The site on this target, 5-formyltetrahydrofolate cyclo-ligase from Acetobacter, poses a mixed chemical problem. A helical stretch interleaves charged side chains with greasy ones, and beside it lie hydrophobic strand residues and a glycine-rich loop. A binder has to cover the nonpolar surface without stranding the polar groups.

The target sequence: MTHSRELPETTGRKRDARLLMKQRMELADASASEMICDRIHTLLRADSPVRIACVWPMPGEVDLRPLYGRLHKGGWQILLPETPPKGSPLLFRQWGPDSLMREGRFGTVYPDGPIDVPDLILVPMLAFDRRGYRLGYGGGYYDRTLASLPDARAIGYACSVQEVNDIPVGPFDVPLPVIVTEKENITPADGSVL

The starting binder, a 122-residue nanobody: QVQLQESGGGLVQAGGSLRLSCAASGTTSGILITGWYRQAPGKERELVASILPTGGALYADSVKGRFTISRDNAKNTVYLQMNSLKPEDTAVYYCAVLYVDEDDGGELYAYWGQGTQVTVSS

Computed backbone of the complex, before any changes:
Amino acid sequence: MTHSRELPETTGRKRDARLLMKQRMELADASASEMICDRIHTLLRADSPVRIACVWPMPGEVDLRPLYGRLHKGGWQILLPETPPKGSPLLFRQWGPDSLMREGRFGTVYPDGPIDVPDLILVPMLAFDRRGYRLGYGGGYYDRTLASLPDARAIGYACSVQEVNDIPVGPFDVPLPVIVTEKENITPADGSVL
Amino acid sequence: QVQLQESGGGLVQAGGSLRLSCAASGTTSGILITGWYRQAPGKERELVASILPTGGALYADSVKGRFTISRDNAKNTVYLQMNSLKPEDTAVYYCAVLYVDEDDGGELYAYWGQGTQVTVSS
Repeated sequence: MTHSRELPETTGRKRDARLLMKQRMELADASASEMICDRIHTLLRADSPVRIACVWPMPGEVDLRPLYGRLHKGGWQILLPETPPKGSPLLFRQWGPDSLMREGRFGTVYPDGPIDVPDLILVPMLAFDRRGYRLGYGGGYYDRTLASLPDARAIGYACSVQEVNDIPVGPFDVPLPVIVTEKENITPADGSVL
Repeated sequence: QVQLQESGGGLVQAGGSLRLSCAASGTTSGILITGWYRQAPGKERELVASILPTGGALYADSVKGRFTISRDNAKNTVYLQMNSLKPEDTAVYYCAVLYVDEDDGGELYAYWGQGTQVTVSS
């Protein structure tokens, strides 16, 4: 239907935005993904293994896959998202090193394992601010996912070059309690006063 | 809807300087990042420098120490000061912004200027 079809100019502007972010990420420290993996692993050292929702990276995104191998050896159940039609929260499927990977929506891939529910969610982003607010990749999938799983612990991650001054905040936006970069773990101030 | 206008390009001898300007107009509150990009004949467009609204800057290795990106928030203008220019800096220079549209669910868009030619003669 013509209603669901974007104009060619708008599609090009969205594609170009992803290209510009990819080019900006290429200027990030080449070891940034490895350093982020190490910081997340350290952050989780005191936890007993649980079900952890991770991300299979698109080209140019932070690549946490080396972390997933270490967590898997440590007894963690890695879950990876399957992207459903727009409007739904993400589905998560069990992943192991021998999993078959299938092509999904928007160039994503997901494993053929059974559906499961995470206790902990690693949250990717295009941009963030020091208050813990983030800009996602569109579609609102992580916003809906976090809302549907209020008991799950959330850990955001990004390269330091993805920090901006102020993310536009809507009435339903919830800041992340921690965002891990290659340079630091950002724990926004307690918002209970305001 | 944001519009970008570049200016300041031209012909300069190697070792010279130019200052490019990128004036933004329209709905500028959604601008997250402004950058300068360049495209030489037969090459892909590449990021030269980018700047956050707060002033944090990022540079390509090929221009570090020679180019400075800056902003004047009162004028909604971003500048690229290009010093010690080399023939390999010859390209069309484009200003671009990464823009978030709150009315469109926070979708991210790129908006480009028309480009300005920089030519560095030997």

Numbering runs sequentially along each chain rather than by an antibody scheme. Every structure and binding outcome here is a computed prediction, with no measured affinity behind it. Each candidate is built on the best design so far, the template. Changed residues always belong to the binder, and the residues they touch to the target.

## Candidate 1: position 52

Tryptophan goes in place of Leu52, a CDR2 residue resting on Val164. Relative to the template, predicted binding deteriorates. The indole reaches Arg24, Val161 and Glu163 as well as Val164, so lost contact is not the explanation. The ring may simply fit this spot less comfortably than leucine.

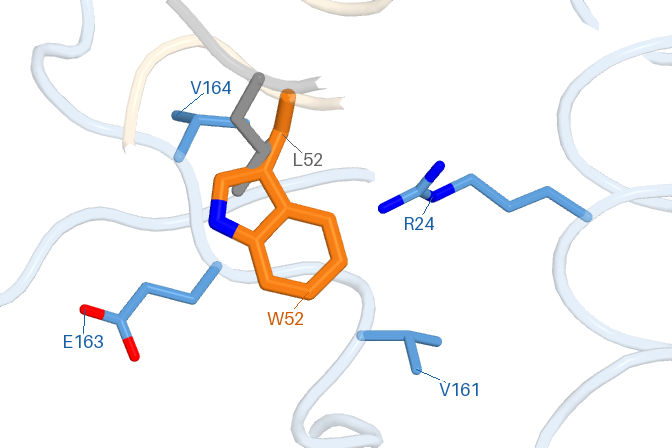
Tryptophan in place of Leu52 near Arg24, Val161, Glu163 and Val164, with the old side chain gray, the new one orange and target residues blue. Here and below, any dashes link polar atoms that lie close in one sampled model; the text counts only contacts that most of the models share.

## Candidate 2: position 32

Tyrosine goes in place of Leu32 in CDR1, which only grazes Leu135, Val164, Asp166 and Pro168. Taken on its own, the change appears to disfavor predicted binding. Tyr32 settles against Ile167 and Pro168, and these firmer contacts leave the decline unexplained.

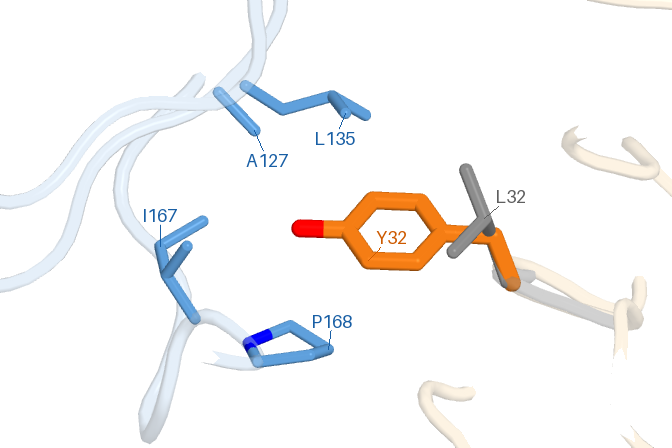
Tyrosine in place of Leu32 near Leu135, Ile167 and Pro168, with the old binder laid onto the new pose.

## Candidate 3: positions 100 and 108

CDR3 takes aspartate in place of Val100, which lies against Pro168, and glutamine in place of Leu108, which lies against Ala17. With both included, the binder is expected to outbind the template by a wide margin, and it becomes the new template.

Asp100 sits against Gly138 and hydrogen-bonds to the backbone of Gly139, while Gln108 bonds to the backbone of Tyr137. The binder's Leu32 now packs against Leu135 and Tyr137, and its Ile33 gains Met21. Glycine-rich loops leave their main chain accessible, so polar partners plausibly anchor CDR3 as hydrocarbon could not. Neither change can be credited separately.

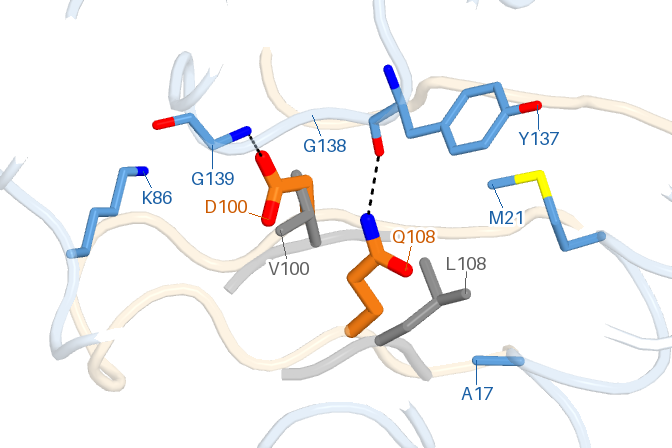
Aspartate in place of Val100 and glutamine in place of Leu108 near Tyr137, Gly138 and Gly139, with the old binder superposed.

## Candidate 4: position 56

Lysine goes in place of Gly56 in CDR2, which has a backbone hydrogen bond with Arg24. Predicted binding deteriorates sharply against the template. That bond disappears, Lys56 merely brushes Glu163, and the binder shifts, its Leu32 losing Leu126 and Tyr137. The turn probably needs glycine's small size or conformational freedom to engage Arg24.

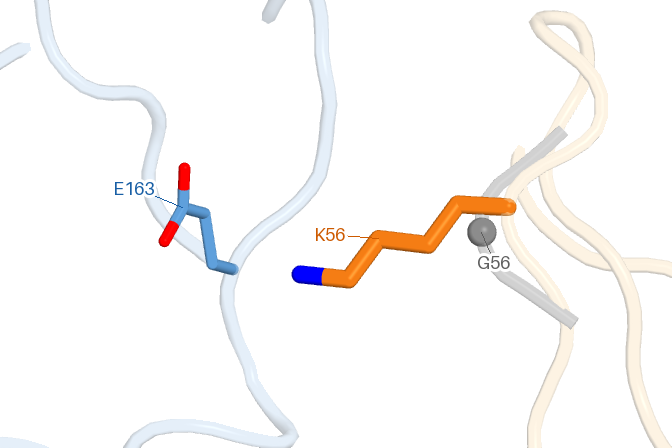
Lysine in place of Gly56 near Glu163, with the old binder superposed.

## Candidate 5: positions 52 and 111

Isoleucine goes in place of Leu52, which in this template nestles against Arg24, Leu126 and Leu135, and glycine in place of CDR3's Tyr111, which lies along Arg13. Together they appear to disfavor binding strongly in the model.

Ile52 only skims Arg24 and Val164, and Gly111 keeps no steady contact. The pose moves, and the binder's Ser50 and Gly56 lose their backbone hydrogen bonds with Arg24. Branching nearer the backbone may spoil the fit at 52, but removing the tyrosine ring could matter as much.

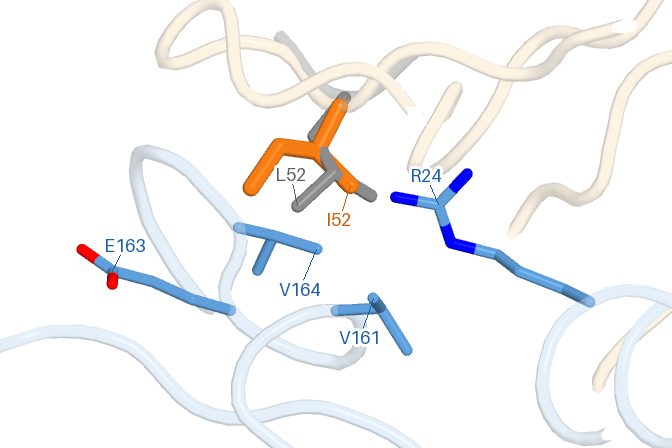
Isoleucine in place of Leu52 near Arg24 and Val164, with the old binder superposed.

## Candidate 6: positions 32 and 109

Arginine goes in place of Leu32, now against Leu126, Leu135 and Tyr137, and lysine in place of CDR3's Tyr109, against Arg13 and Lys14. While it carries this pair, the binder is predicted to fall far short of the template.

Arg32 keeps only Leu135, and Lys109 scarcely reaches the helix. One positive charge lands on a greasy patch and the other beside two basic residues, so either could be responsible.

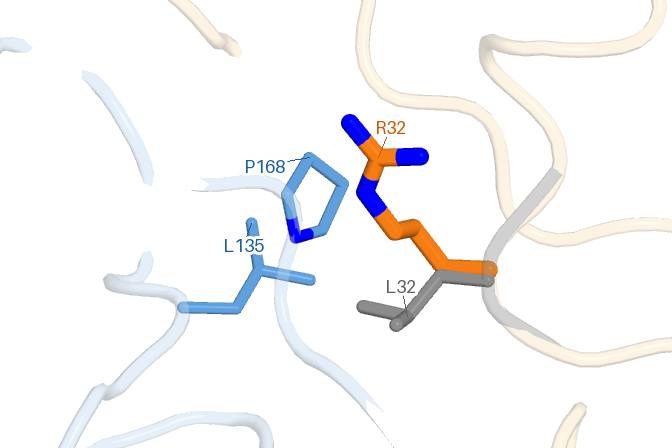
Arginine in place of Leu32 near Leu135 and Pro168, with the old binder superposed.

## Candidate 7: position 54

Valine goes in place of Thr54, a CDR2 residue touching Ile167 and Pro168. Predicted binding improves, and this candidate becomes the template.

Val54 keeps both contacts and adds Val164. The two side chains are nearly the same shape, so the likely gain comes from trading a hydroxyl for a methyl among three nonpolar neighbors. Contact with the target's Leu20 also redistributes, with the binder's Ile33 and Leu47 gaining it while Ala110 and Trp112 let go.

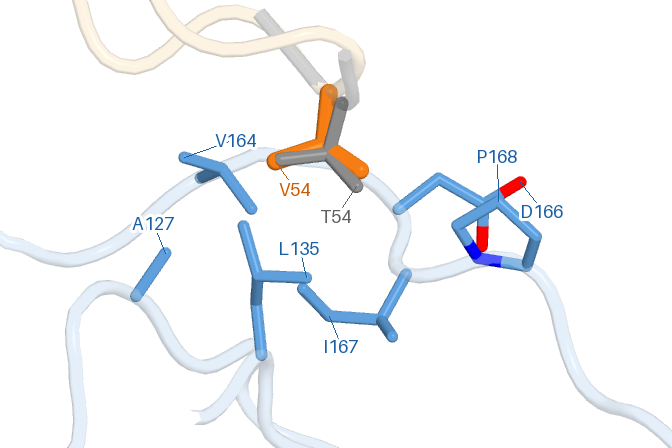
Valine in place of Thr54 near Val164, Ile167 and Pro168.

## Candidate 8: positions 33 and 111

Arginine goes in place of CDR1's Ile33, which fits among Leu20, Met21, Arg24 and Leu126, and methionine in place of Tyr111, beside Arg13. The combination appears to be highly unfavorable to predicted binding. No reliable complex emerges, so there are no new contacts to read. A long cation in a largely hydrophobic niche next to Arg24 is a reasonable suspect, though the methionine may contribute.

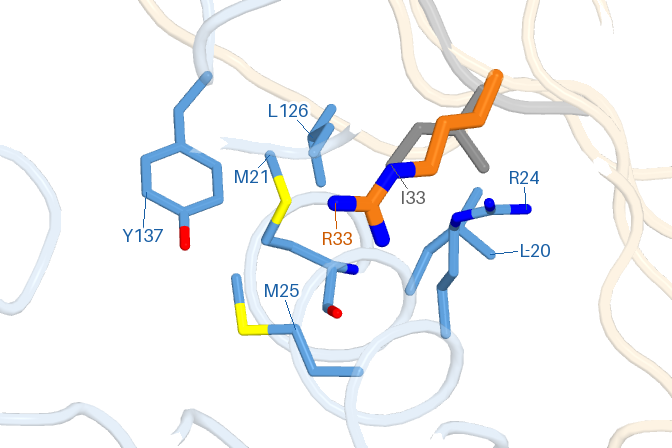
Arginine in place of Ile33 near Leu20, Met21, Arg24 and Leu126, with the variant laid onto the template's pose.

## Candidate 9: position 33

Asparagine alone goes in place of Ile33, in that same niche. As long as it is included, the binder is expected to underperform the template badly. Asn33 makes only glancing contact with Leu20 and Arg24, and the binder's neighboring Leu32 loses Leu126, Leu135 and Tyr137. Isoleucine seems both to fill the niche and to hold CDR1 in position, which would fit the arginine result too.

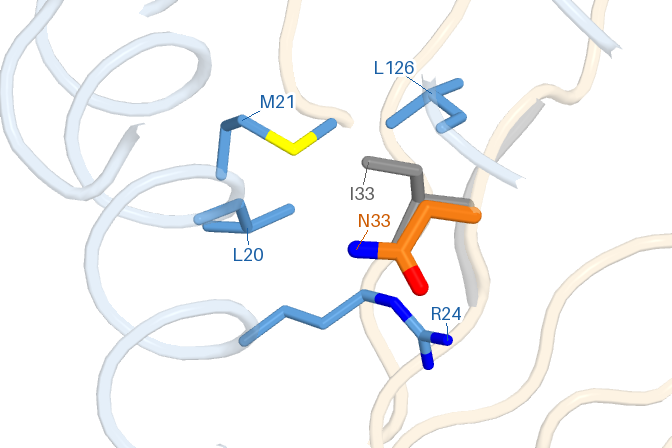
Asparagine in place of Ile33 near Leu20, Met21, Arg24 and Leu126.

## Candidate 10: positions 52 and 55

CDR2 takes phenylalanine in place of both Leu52, against Arg24, Leu126 and Leu135, and Gly55, which just brushes Val164. Relative to the template, computed binding falls steeply. The model finds no convincing placement for the binder. Two rings may overcrowd this loop, and although neither is isolated here, all three replacements of Leu52 have accompanied a decline.

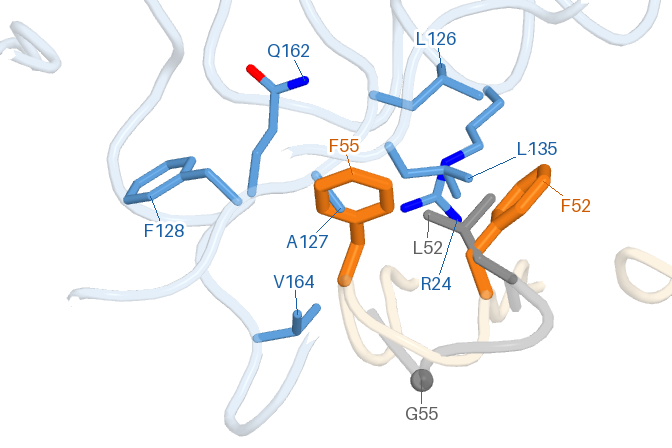
Phenylalanine in place of Leu52 and Gly55 near Arg24, Leu126, Leu135 and Val164, with the variant laid onto the template's pose.

## Candidate 11: position 56

Tyrosine goes in place of Gly56, with its backbone hydrogen bond to Arg24. By itself, the change appears to disfavor predicted binding severely, and the binder's position becomes uncertain. Since lysine and tyrosine differ so much chemically, the shared problem is probably the presence of a sizable side chain in this turn.

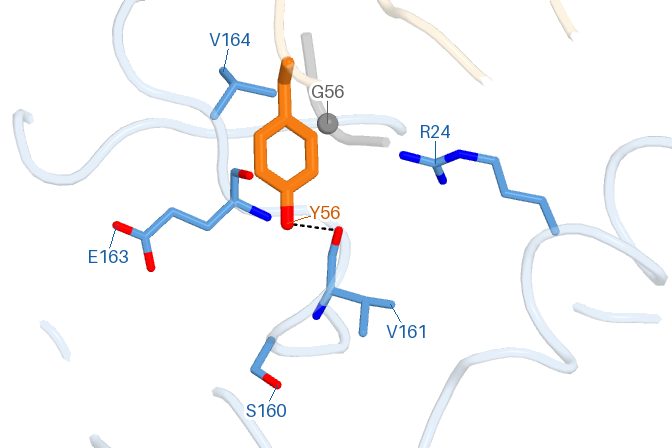
Tyrosine in place of Gly56 near Arg24, Val161, Glu163 and Val164.

## Candidate 12: positions 32 and 54

Phenylalanine goes in place of Leu32, against Leu126, Leu135 and Tyr137, and glutamine in place of Val54, against Val164, Ile167 and Pro168. With these included, the binder is predicted to trail the template by a long way.

Phe32 retains only Leu135. Gln54 keeps Val164 and hydrogen-bonds to the backbone of Asp166, but leaves Ile167 and Pro168, while the binder's Ile33 loses Leu20 and Met21. The new bond apparently cannot repay so much lost packing, whichever change is chiefly responsible.

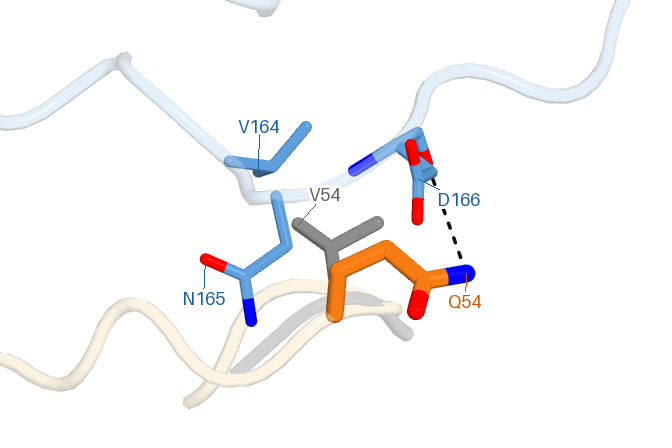
Glutamine in place of Val54 near Val164, Asn165 and Asp166, with the old binder superposed.

## Candidate 13: positions 98 and 105

CDR3 takes isoleucine in place of both Leu98, which covers Ala17, Leu20 and Met21, and Gly105, which lightly touches Lys86 and Phe106. Modelled binding weakens relative to the template.

Ile98 keeps the same three partners and Ile105 reaches Gly139, but the binder's Tyr37 loses its hydrogen bond to Gln23 and its Ile33 loses Leu20. Either isoleucine might disturb how the binder sits on the helix.

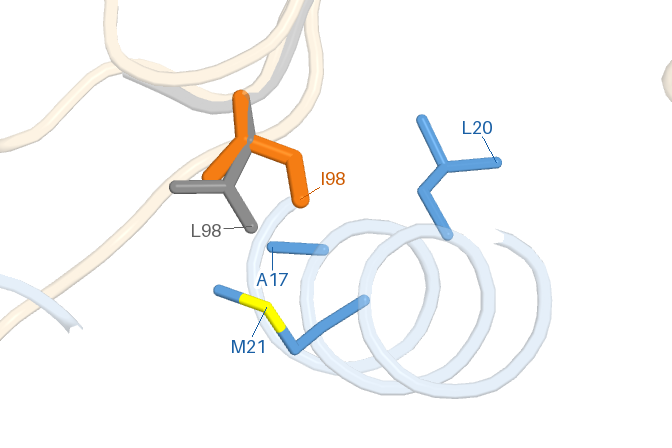
Isoleucine in place of Leu98 near Ala17, Leu20 and Met21.

## Candidate 14: position 109

Aspartate goes in place of Tyr109, which lies across Thr10, Arg13 and Lys14. Taken alone, the change appears to be neutral for predicted binding, and the template stays. Asp109 touches only Arg13. The ring's wider contacts may be worth little, or a negative charge near basic residues may offset their loss, though no salt bridge appears.

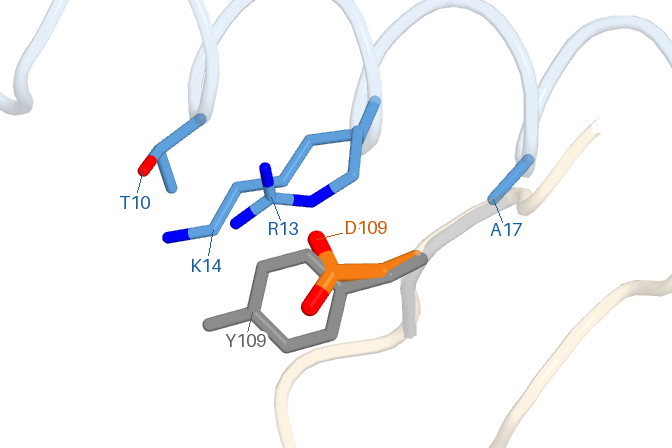
Aspartate in place of Tyr109 near Thr10, Arg13 and Lys14.

## Candidate 15: position 109

Proline goes in place of that same Tyr109, on Thr10, Arg13 and Lys14. As long as it is present, the binder is expected to underperform the template. Pro109 contacts only Arg13, just as aspartate does, and the binder's Asp101 gains a backbone hydrogen bond with Lys86. The difference may lie in proline's lack of charge, or in its constraint on the backbone beside the binder's Ala110, which bonds main chain to main chain with Arg13.

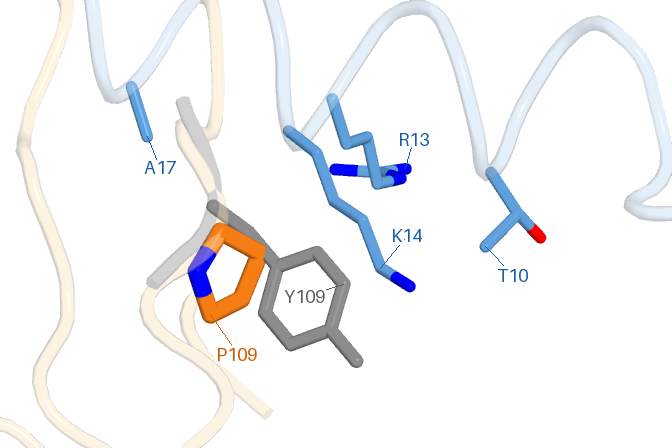
Proline in place of Tyr109 near Thr10, Arg13 and Lys14.

## What this target wants

The best design is candidate 7, which carries Val54, Asp100 and Gln108 and is predicted to bind far better than the starting nanobody, with a confidently modelled interface.

Its sequence: QVQLQESGGGLVQAGGSLRLSCAASGTTSGILITGWYRQAPGKERELVASILPVGGALYADSVKGRFTISRDNAKNTVYLQMNSLKPEDTAVYYCAVLYDDEDDGGEQYAYWGQGTQVTVSS

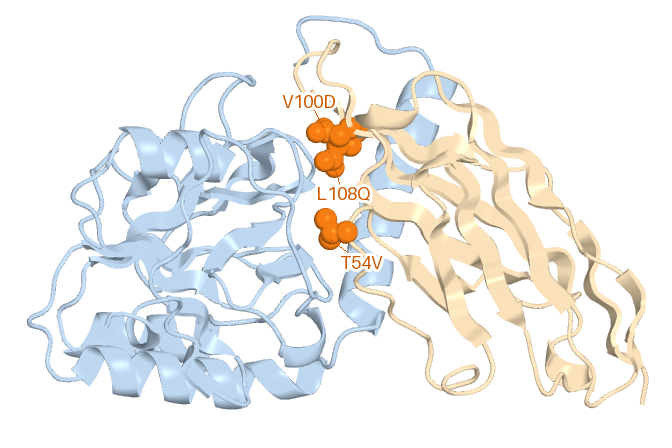
The final complex, with the target pale blue, the binder pale orange and the side chains that differ from the start as orange spheres.

The predictions favor aliphatic binder side chains on the target's greasy surfaces: Leu32 and Leu52 on Leu126 and Leu135, Ile33 and Leu98 on Leu20 and Met21, and Val54 on Val164, Ile167 and Pro168. They favor polar partners for the backbone of the target's Tyr137 to Gly139 loop, supplied as a pair by Asp100 and Gln108, and glycine at binder position 56, which joins Ser50 in hydrogen-bonding to Arg24.

Along the helix, the binder's Tyr37 bonds to Gln23, Trp112 to Asp16 and Ala110 to Arg13, while Glu107 forms a salt bridge with Lys14, though none of these positions is varied. Binder position 109 accepts tyrosine or aspartate.

The predictions argue against polar residues at 33, large side chains at 56, aromatic rings at 32 or 52, and proline at 109. Positive charge at 32 or 109 is also suspect, though seen only in combination.